# Side-chain swaps in a minibinder against a YbjN domain-containing protein

The target is a YbjN domain-containing protein from Sphingomonas.

Target sequence: MKMLVLAALASLSLAAQAEAQVRSSDPQSVARALKDAGYKSELTKDGEGDPIIRSVASGYKFTIFFLNCEAHRNCGDIQFYIGWTNKLSPERANVWNSKHRFARAYSDGQGEAALEYDVNFEDQAIPDALFRKDLELWDMLVGRFATFVDEKP

Starting minibinder sequence: MKKAFITIEPNEDGKYLISIYDADTGVFKAHLVPAEDVEFDDNGYAYIKGYSEPFEPYDADNEFDVDL

This is the structural model for those sequences.
């Protein structure tokens, strides 16, 4: 009589945790990822009904715009945006742009400084880890640009 | 309609931060004001050089309407 040894295989299902993902077509996924990264995250709408998120980087309030939308939904891109009341000449904007990557500076329709950082999604998602790197880079660049716009020409 | 947020204390360089929000566009604009250009009345309203309406000084994230 051979005894069958029941090896109790405790199948610890090491479920590979799928990394959480971010989609511009899902504003709540962006708001969640922002909060998980330790940033303020207020999902709301602009005056035209498009989704936006209000947040803070380097102590400055900024907006995440959702762009390339269909009827205020299914947006293909996001843009981090902050403006300043400081005047910025096109020549001074070019000084910034010639020395920095990722965030572009320009003089807006009132001659005032603006900083923008676009993240392209289209029909894709990005991992939270990549989105957090975009946020950290934006945060650092906001801090640098704040010093830049406050400098004497 | 625009709303403004003012910091209660000067920053490291002796300026107040005003974050001006345009609810129609969703745009924030940062404005740093020298402390000498800010006067507070007895009711806590802030009168800032270059602005036609007073600001209610408050903690971050409070909002009040301004005419800019």

All structures and binding outcomes here come from computation, not measurement.

## 1. G26M, H31K, S52D, P57Q

In binder strand 3, G26 makes a backbone hydrogen bond to target T63, and H31 hydrogen-bonds to target T85. Binder S52 and P57 have no stable contacts. Together, the swaps appear to improve predicted binding, and this variant becomes the parent sequence.

M26 keeps the backbone bond and adds packing against target D46, I52 and F65, while K31 gives up its hydrogen bond. The binder shifts, and its Y21 and Y58 gain hydrogen bonds to target R54 and G59. Methionine plausibly covers a partly nonpolar patch that glycine cannot reach, though no swap is tested alone.

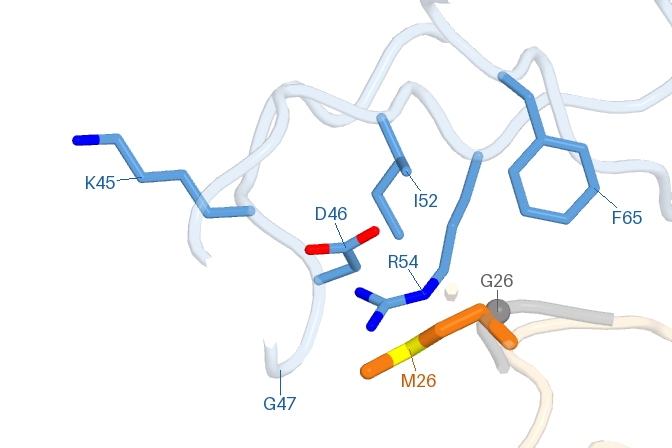
G26M, with the old residue in gray, the new in orange, and target residues including D46, I52 and F65 in blue. Here and below, any dashes link polar atoms that lie close in one sampled model; the text counts only contacts that most of the models share.

## 2. F5Y, E63F, L68I

Binder F5 rests on target K61 and binder L68 on target R54, while E63 only grazes the target. Predicted affinity for this variant drops sharply, so the parent sequence is kept.

In a shifted pose, F63 takes over target R54 and K61, and binder Y5 and I68 disengage. Binder M26 and F28 also lose contacts, suggesting that the new packing comes at the expense of strand 3.

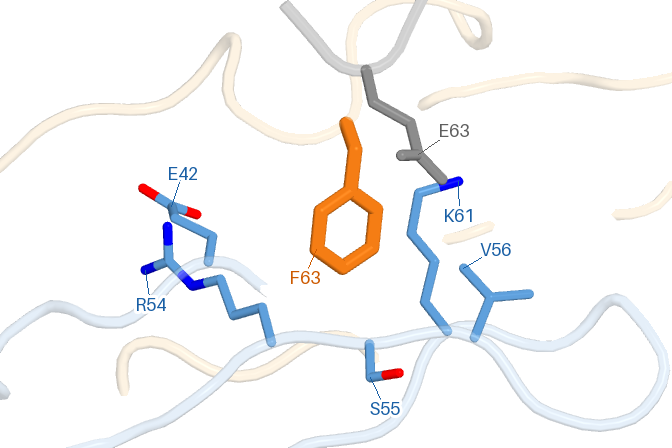
E63F near target R54 and K61, with the old binder overlaid on the new pose.

## 3. T7D, V27T, K31M, Y58H

Binder V27 lies against target F65 and Y81. In binder strand 6, Y58 contacts target K61 and hydrogen-bonds to the backbone of target G59. Binder T7 and K31 make little or no contact. Judged against the parent sequence, the swaps confer diminished predicted binding and are dropped.

T27 keeps valine's partners and M31 meets target T85, but H58 disengages. Histidine may be too short to replace tyrosine's ring and hydroxyl.

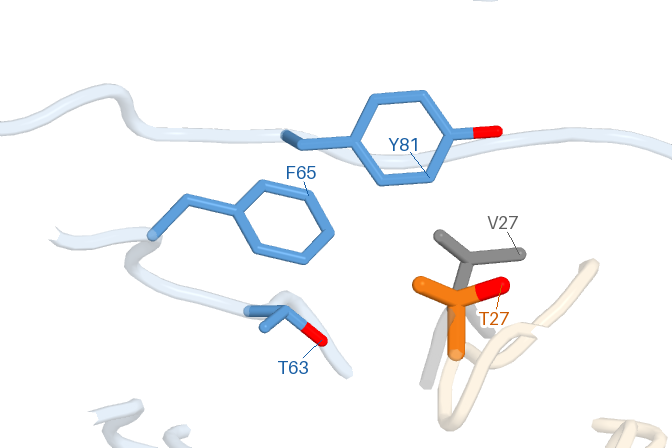
V27T beside target T63, F65 and Y81.

## 4. F5Y, K29L, A30G

Binder K29 forms salt bridges with target D108 and E112, and the A30 backbone pairs with target G83 and T85. Binder F5 touches target K61. These swaps severely compromise predicted affinity.

The variant cannot be placed reliably, so its contacts are unknown. Leucine cannot form salt bridges, and glycine may loosen the paired strand.

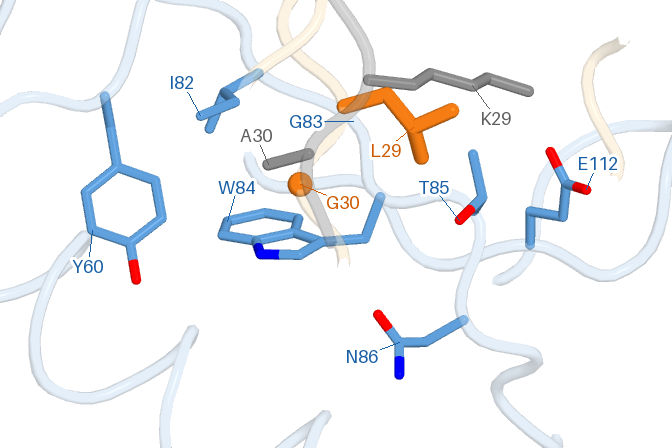
K29L and A30G, overlaid on the earlier pose, near target G83, W84, T85 and E112.

## 5. I8P, M26K, V33A, D52S

Of these binder positions, only M26 holds steady contacts, with target D46, I52, T63 and F65. Introduced into the parent sequence, the swaps produce a loss in modelled binding.

K26 stays on target D46 but leaves target I52 and F65, and binder F28 loses its backbone bond to target G83. A charged tip probably suits the nonpolar patch less well, although proline could also disturb the binder's fold.

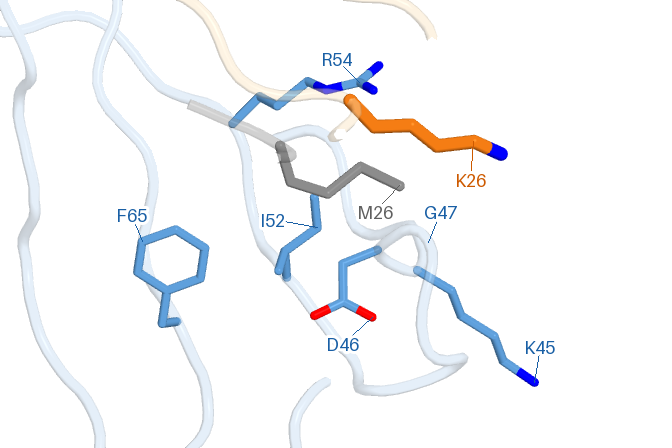
M26K among target D46, I52, R54 and F65.

## 6. L17Q, M26L, F28M

Binder L17, in strand 2, leans on target Y60. Binder M26 covers the patch around target I52, and F28 sits against target R54, K61 and F62. The swaps appear to impair predicted binding greatly.

No dependable pose emerges. Losing a broad aromatic face while making position 17 polar could weaken the central packing.

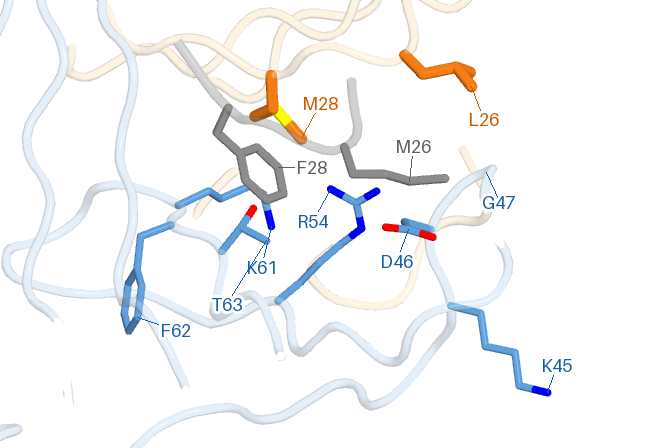
F28M and M26L with target D46, R54, K61 and F62.

## 7. Y21R, A30V, Y58L, A60G

Binder Y21 hydrogen-bonds to target R54, and A30 tucks against target Y60 and W84. Binder Y58 bonds to target G59, which binder A60 only brushes. Predicted affinity for this variant falls steeply.

The pose moves, R21 sits close to the like-charged target R54, and binder L58 disengages. V30 keeps its backbone bonds. Repulsion and lost tyrosine contacts probably outweigh the new polar links to target G59 and K61.

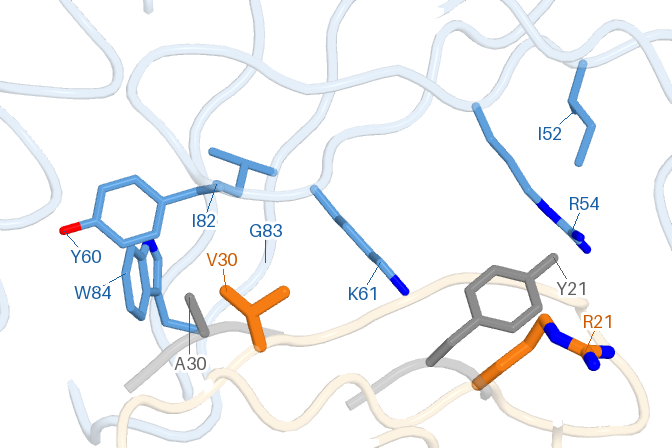
A30V and Y21R with target R54, Y60, I82 and W84.

## 8. L17R, V27W, L68Y

Binder L17 touches target Y60, V27 touches target F65 and Y81, and L68 touches target R54. Relative to the parent sequence, the swaps confer much weaker predicted binding.

The binder's placement is uncertain. Three aliphatic side chains all become larger, so crowding is a possible cause.

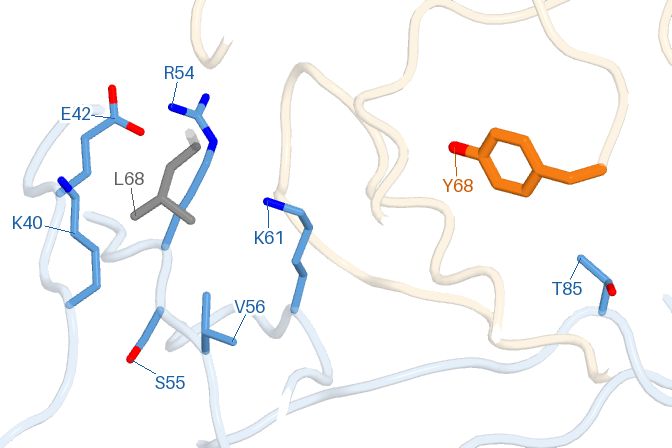
L68Y, superimposed on the earlier pose, near target E42, R54 and V56.

## 9. L17T, Y21W, M26N, L68D

Binder Y21 and L68 both contact target R54, while binder L17 meets target Y60 and M26 covers the target's I52 patch. The swaps heavily compromise computed affinity.

In a shifted pose, T17 and W21 still pack, but the hydrogen bond from position 21 disappears. N26 only skims the surface, D68 disengages, and binder F28 loses its bond to target G83. Short polar side chains seem poor substitutes at positions 26 and 68.

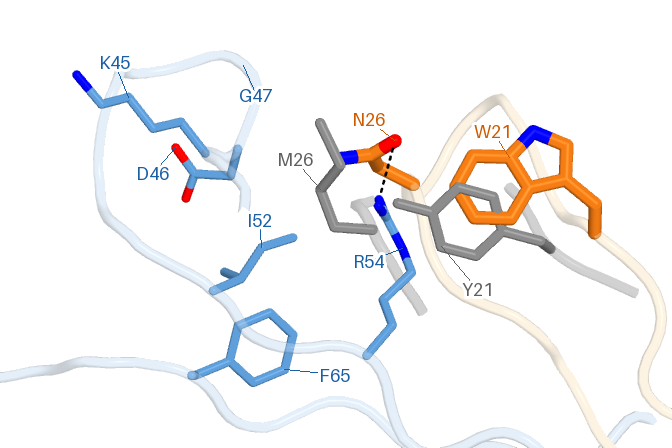
M26N and Y21W beside target D46, G47, I52 and R54.

## 10. F28L, K31V, V66Q

Binder F28 lies across target R54, K61 and F62, and binder V66 touches target V56. Binder K31 makes only glancing contact. In the parent sequence, these swaps produce a large loss in predicted binding.

There is no trustworthy pose to inspect. Leucine preserves hydrophobicity at position 28, so ring size and shape may matter there, but the other swaps could contribute.

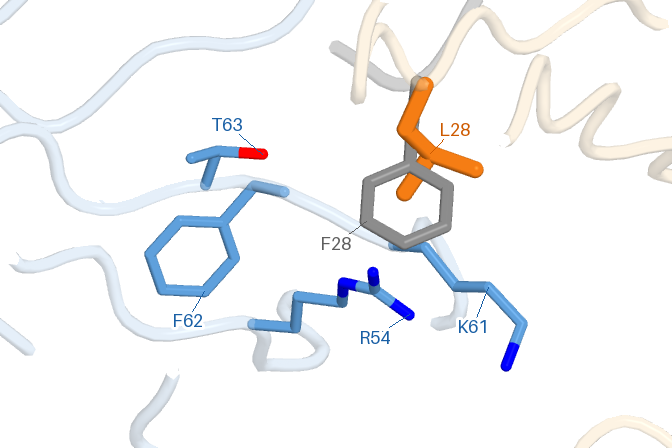
F28L with target R54, K61, F62 and T63.

## 11. L17E, V27A, F28M, L32R

Binder L17, V27 and F28 contact the target's aromatic residues Y60, F62, F65 and Y81 between them, and binder L32 rests on the target's helical D150. The swaps appear to impair modelled binding severely.

The complex is not confidently predicted. Each swap shrinks or charges a nonpolar side chain, which likely removes too much packing.

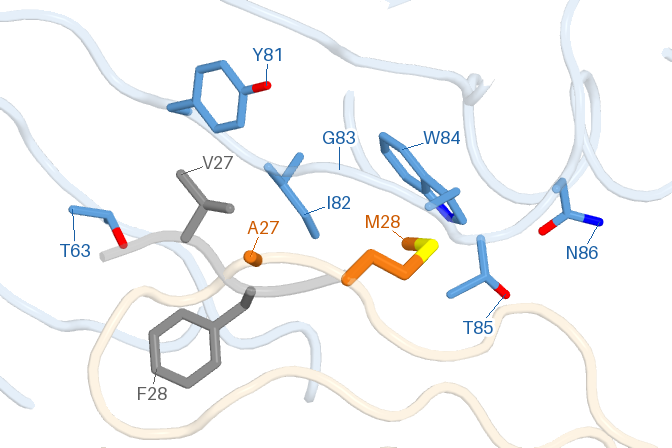
F28M and V27A, placed on the earlier pose, near target T63, Y81 and G83.

## 12. L17I, M26V, K31M

Binder L17 contacts target Y60, and M26 spans target D46, I52 and F65. Binder K31 hardly reaches the target. Predicted affinity for this variant goes down markedly.

I17 retains its contact and M31 gains one with target T85, but V26 no longer reaches target I52 or F65. Binder Y58 also loses contacts. Position 26 seems to need length as well as hydrophobicity.

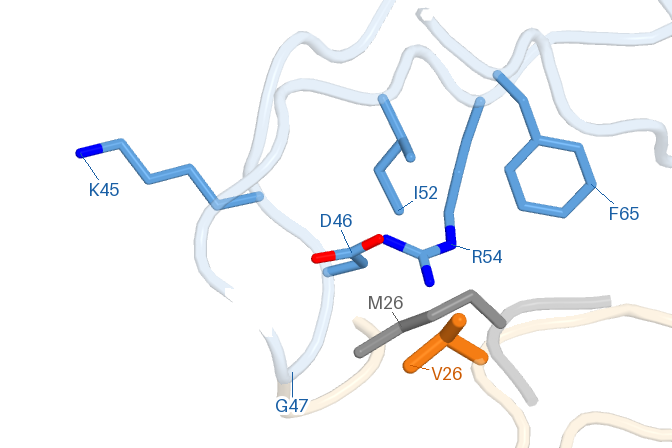
M26V near target D46, I52, R54 and F65.

## 13. V27W, A60G, E63D

Binder V27 fits against target F65 and Y81, whereas binder loop residues A60 and E63 touch the target only lightly. Compared with the parent sequence, the swaps confer greatly diminished predicted binding.

W27 leaves the aromatic pair for target R54. Its neighbors M26 and F28 lose contacts with target T63 and F62, respectively, which suggests that the indole is too bulky for the site.

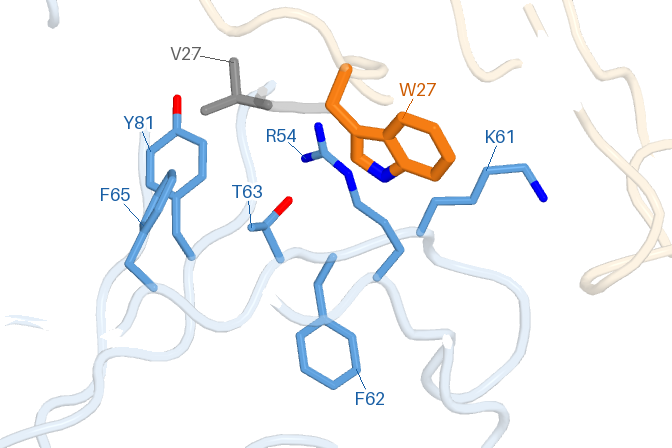
V27W with target R54, F65 and Y81.

## 14. F28E, K29P, A60E, L68M

The backbone of binder F28 bonds to target G83, and K29 pairs with target D108 and E112. Binder L68 meets target R54, while binder A60 is peripheral. The swaps badly compromise expected affinity.

No reliable pose is found. Glutamate removes the aromatic ring, and proline removes both a positive charge and a backbone NH, so strand 3 is probably disrupted.

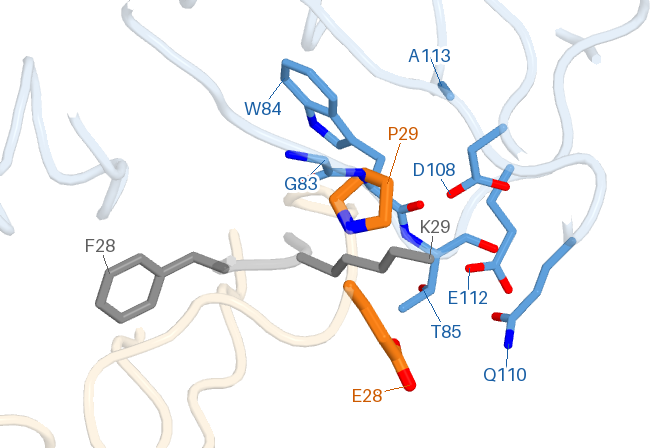
K29P and F28E, overlaid on the earlier pose, near target G83, W84, D108 and E112.

## 15. A30Q, E63R, F64Y, L68I

Binder A30 nestles against target Y60 and W84. In the binder's tail, F64 touches target G38, L68 touches target R54, and E63 makes marginal contact. Introduced into the parent sequence, the swaps produce a loss in predicted binding.

Q30 adds hydrogen bonds to the backbone of target K61 and G83, but the pose shifts and all three tail residues disengage. Binder F5 and M26 also lose contacts, which may cost more than the new bonds return.

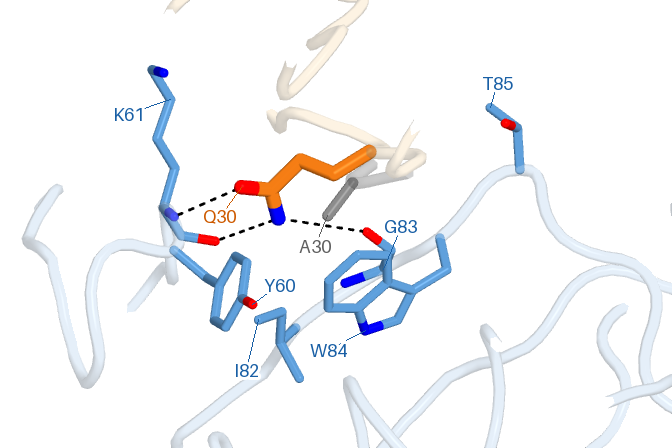
A30Q among target Y60, K61, G83 and W84.

## 16. D22N, D24E, V27T

Binder D22 and D24 have no stable target contacts, and V27 lies against target F65 and Y81. The swaps appear to improve predicted binding, and this variant becomes the parent sequence.

T27, similar in shape to valine, keeps both partners, while N22 and E24 stay off the interface. Binder L32 gains target A146, and binder A30 loses target Y60. These small changes do not clearly explain the gain. V27T also occurs in the unfavorable variant 3, so it cannot take the credit alone.

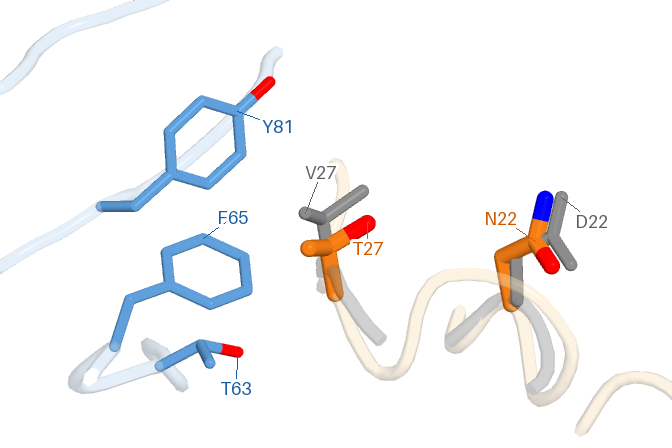
V27T and D22N with target T63, F65 and Y81.

## 17. A30P, Y58I, E63N, D65E

Binder A30 makes backbone bonds to target G83 and T85, and Y58 bonds to target G59. Binder E63 and D65 just brush target K40. Predicted affinity for this variant falls far below that of the new parent sequence.

The pose is unresolved. Proline lacks the amide hydrogen used in strand pairing, making A30P a likely cause, and isoleucine cannot supply tyrosine's hydroxyl.

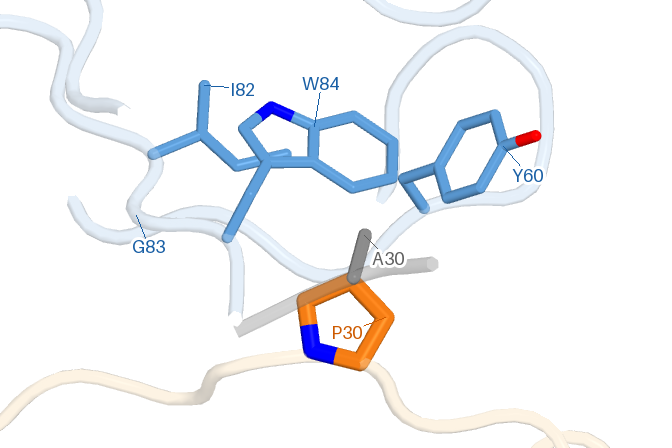
A30P beside target Y60, I82, G83 and W84.

## 18. E12D, V33A, Y51F

None of these binder residues steadily touches the target. Judged against the parent sequence, the swaps confer much poorer predicted binding and are dropped.

The new residues also stay off the interface, and contacts elsewhere are both gained and lost, leaving the result unexplained. An effect on the binder's own fold is possible.

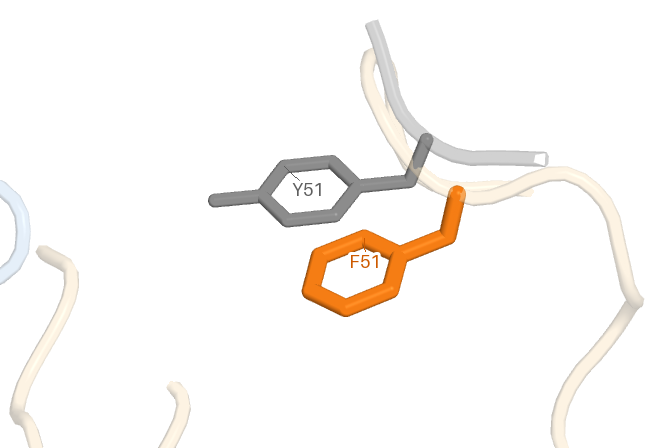
Y51F, with the old binder overlaid on the new pose and no target residue near enough to draw.

## Resulting design

Variant 16 is the best design, with predicted binding far better than that of the starting sequence. It carries G26M, H31K, S52D and P57Q from variant 1, plus D22N, D24E and V27T.

Final sequence: MKKAFITIEPNEDGKYLISIYNAETMTFKAKLVPAEDVEFDDNGYAYIKGYDEPFEQYDADNEFDVDL

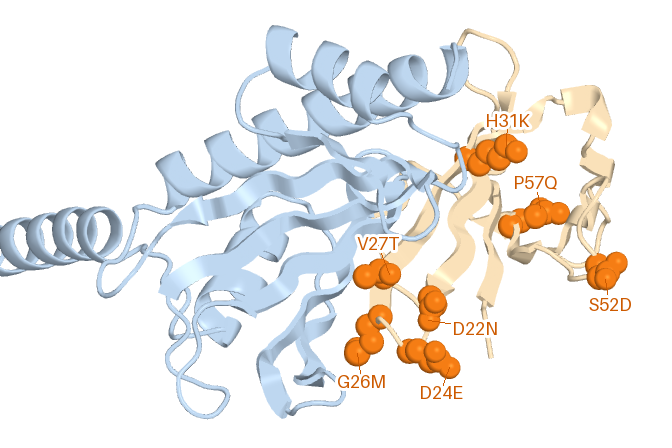
The final complex, with the target in pale blue, the binder in pale orange, and side chains that differ from the start as orange spheres.

## What the predictions favor

Every variant combines several swaps, so preferences at single positions are inferences. The predictions favor a binder whose strand 3 pairs, through the backbone of residues 28 and 30, with target G83 and T85. Along that strand, they favor a long, nonpolar methionine at 26 for the patch around target I52, and a compact threonine or valine at 27 against target F65 and Y81. Phenylalanine at 28 covers target R54, K61 and F62, lysine at 29 complements target D108 and E112, and a small alanine at 30 fits against target W84.

Around the strand, the favored binder keeps tyrosines at 21 and 58 to hydrogen-bond with target R54 and G59. It also retains nonpolar packing from its own F5, L17, L32 and L68, and a salt bridge from K15 to target D150.

The predictions disfavor proline or glycine in the paired segment, short or charged residues at 26, bulk at 27, loss of the ring at 28, and positive charge at 21 beside target R54. Even conservative swaps away from the interface can carry a large predicted cost.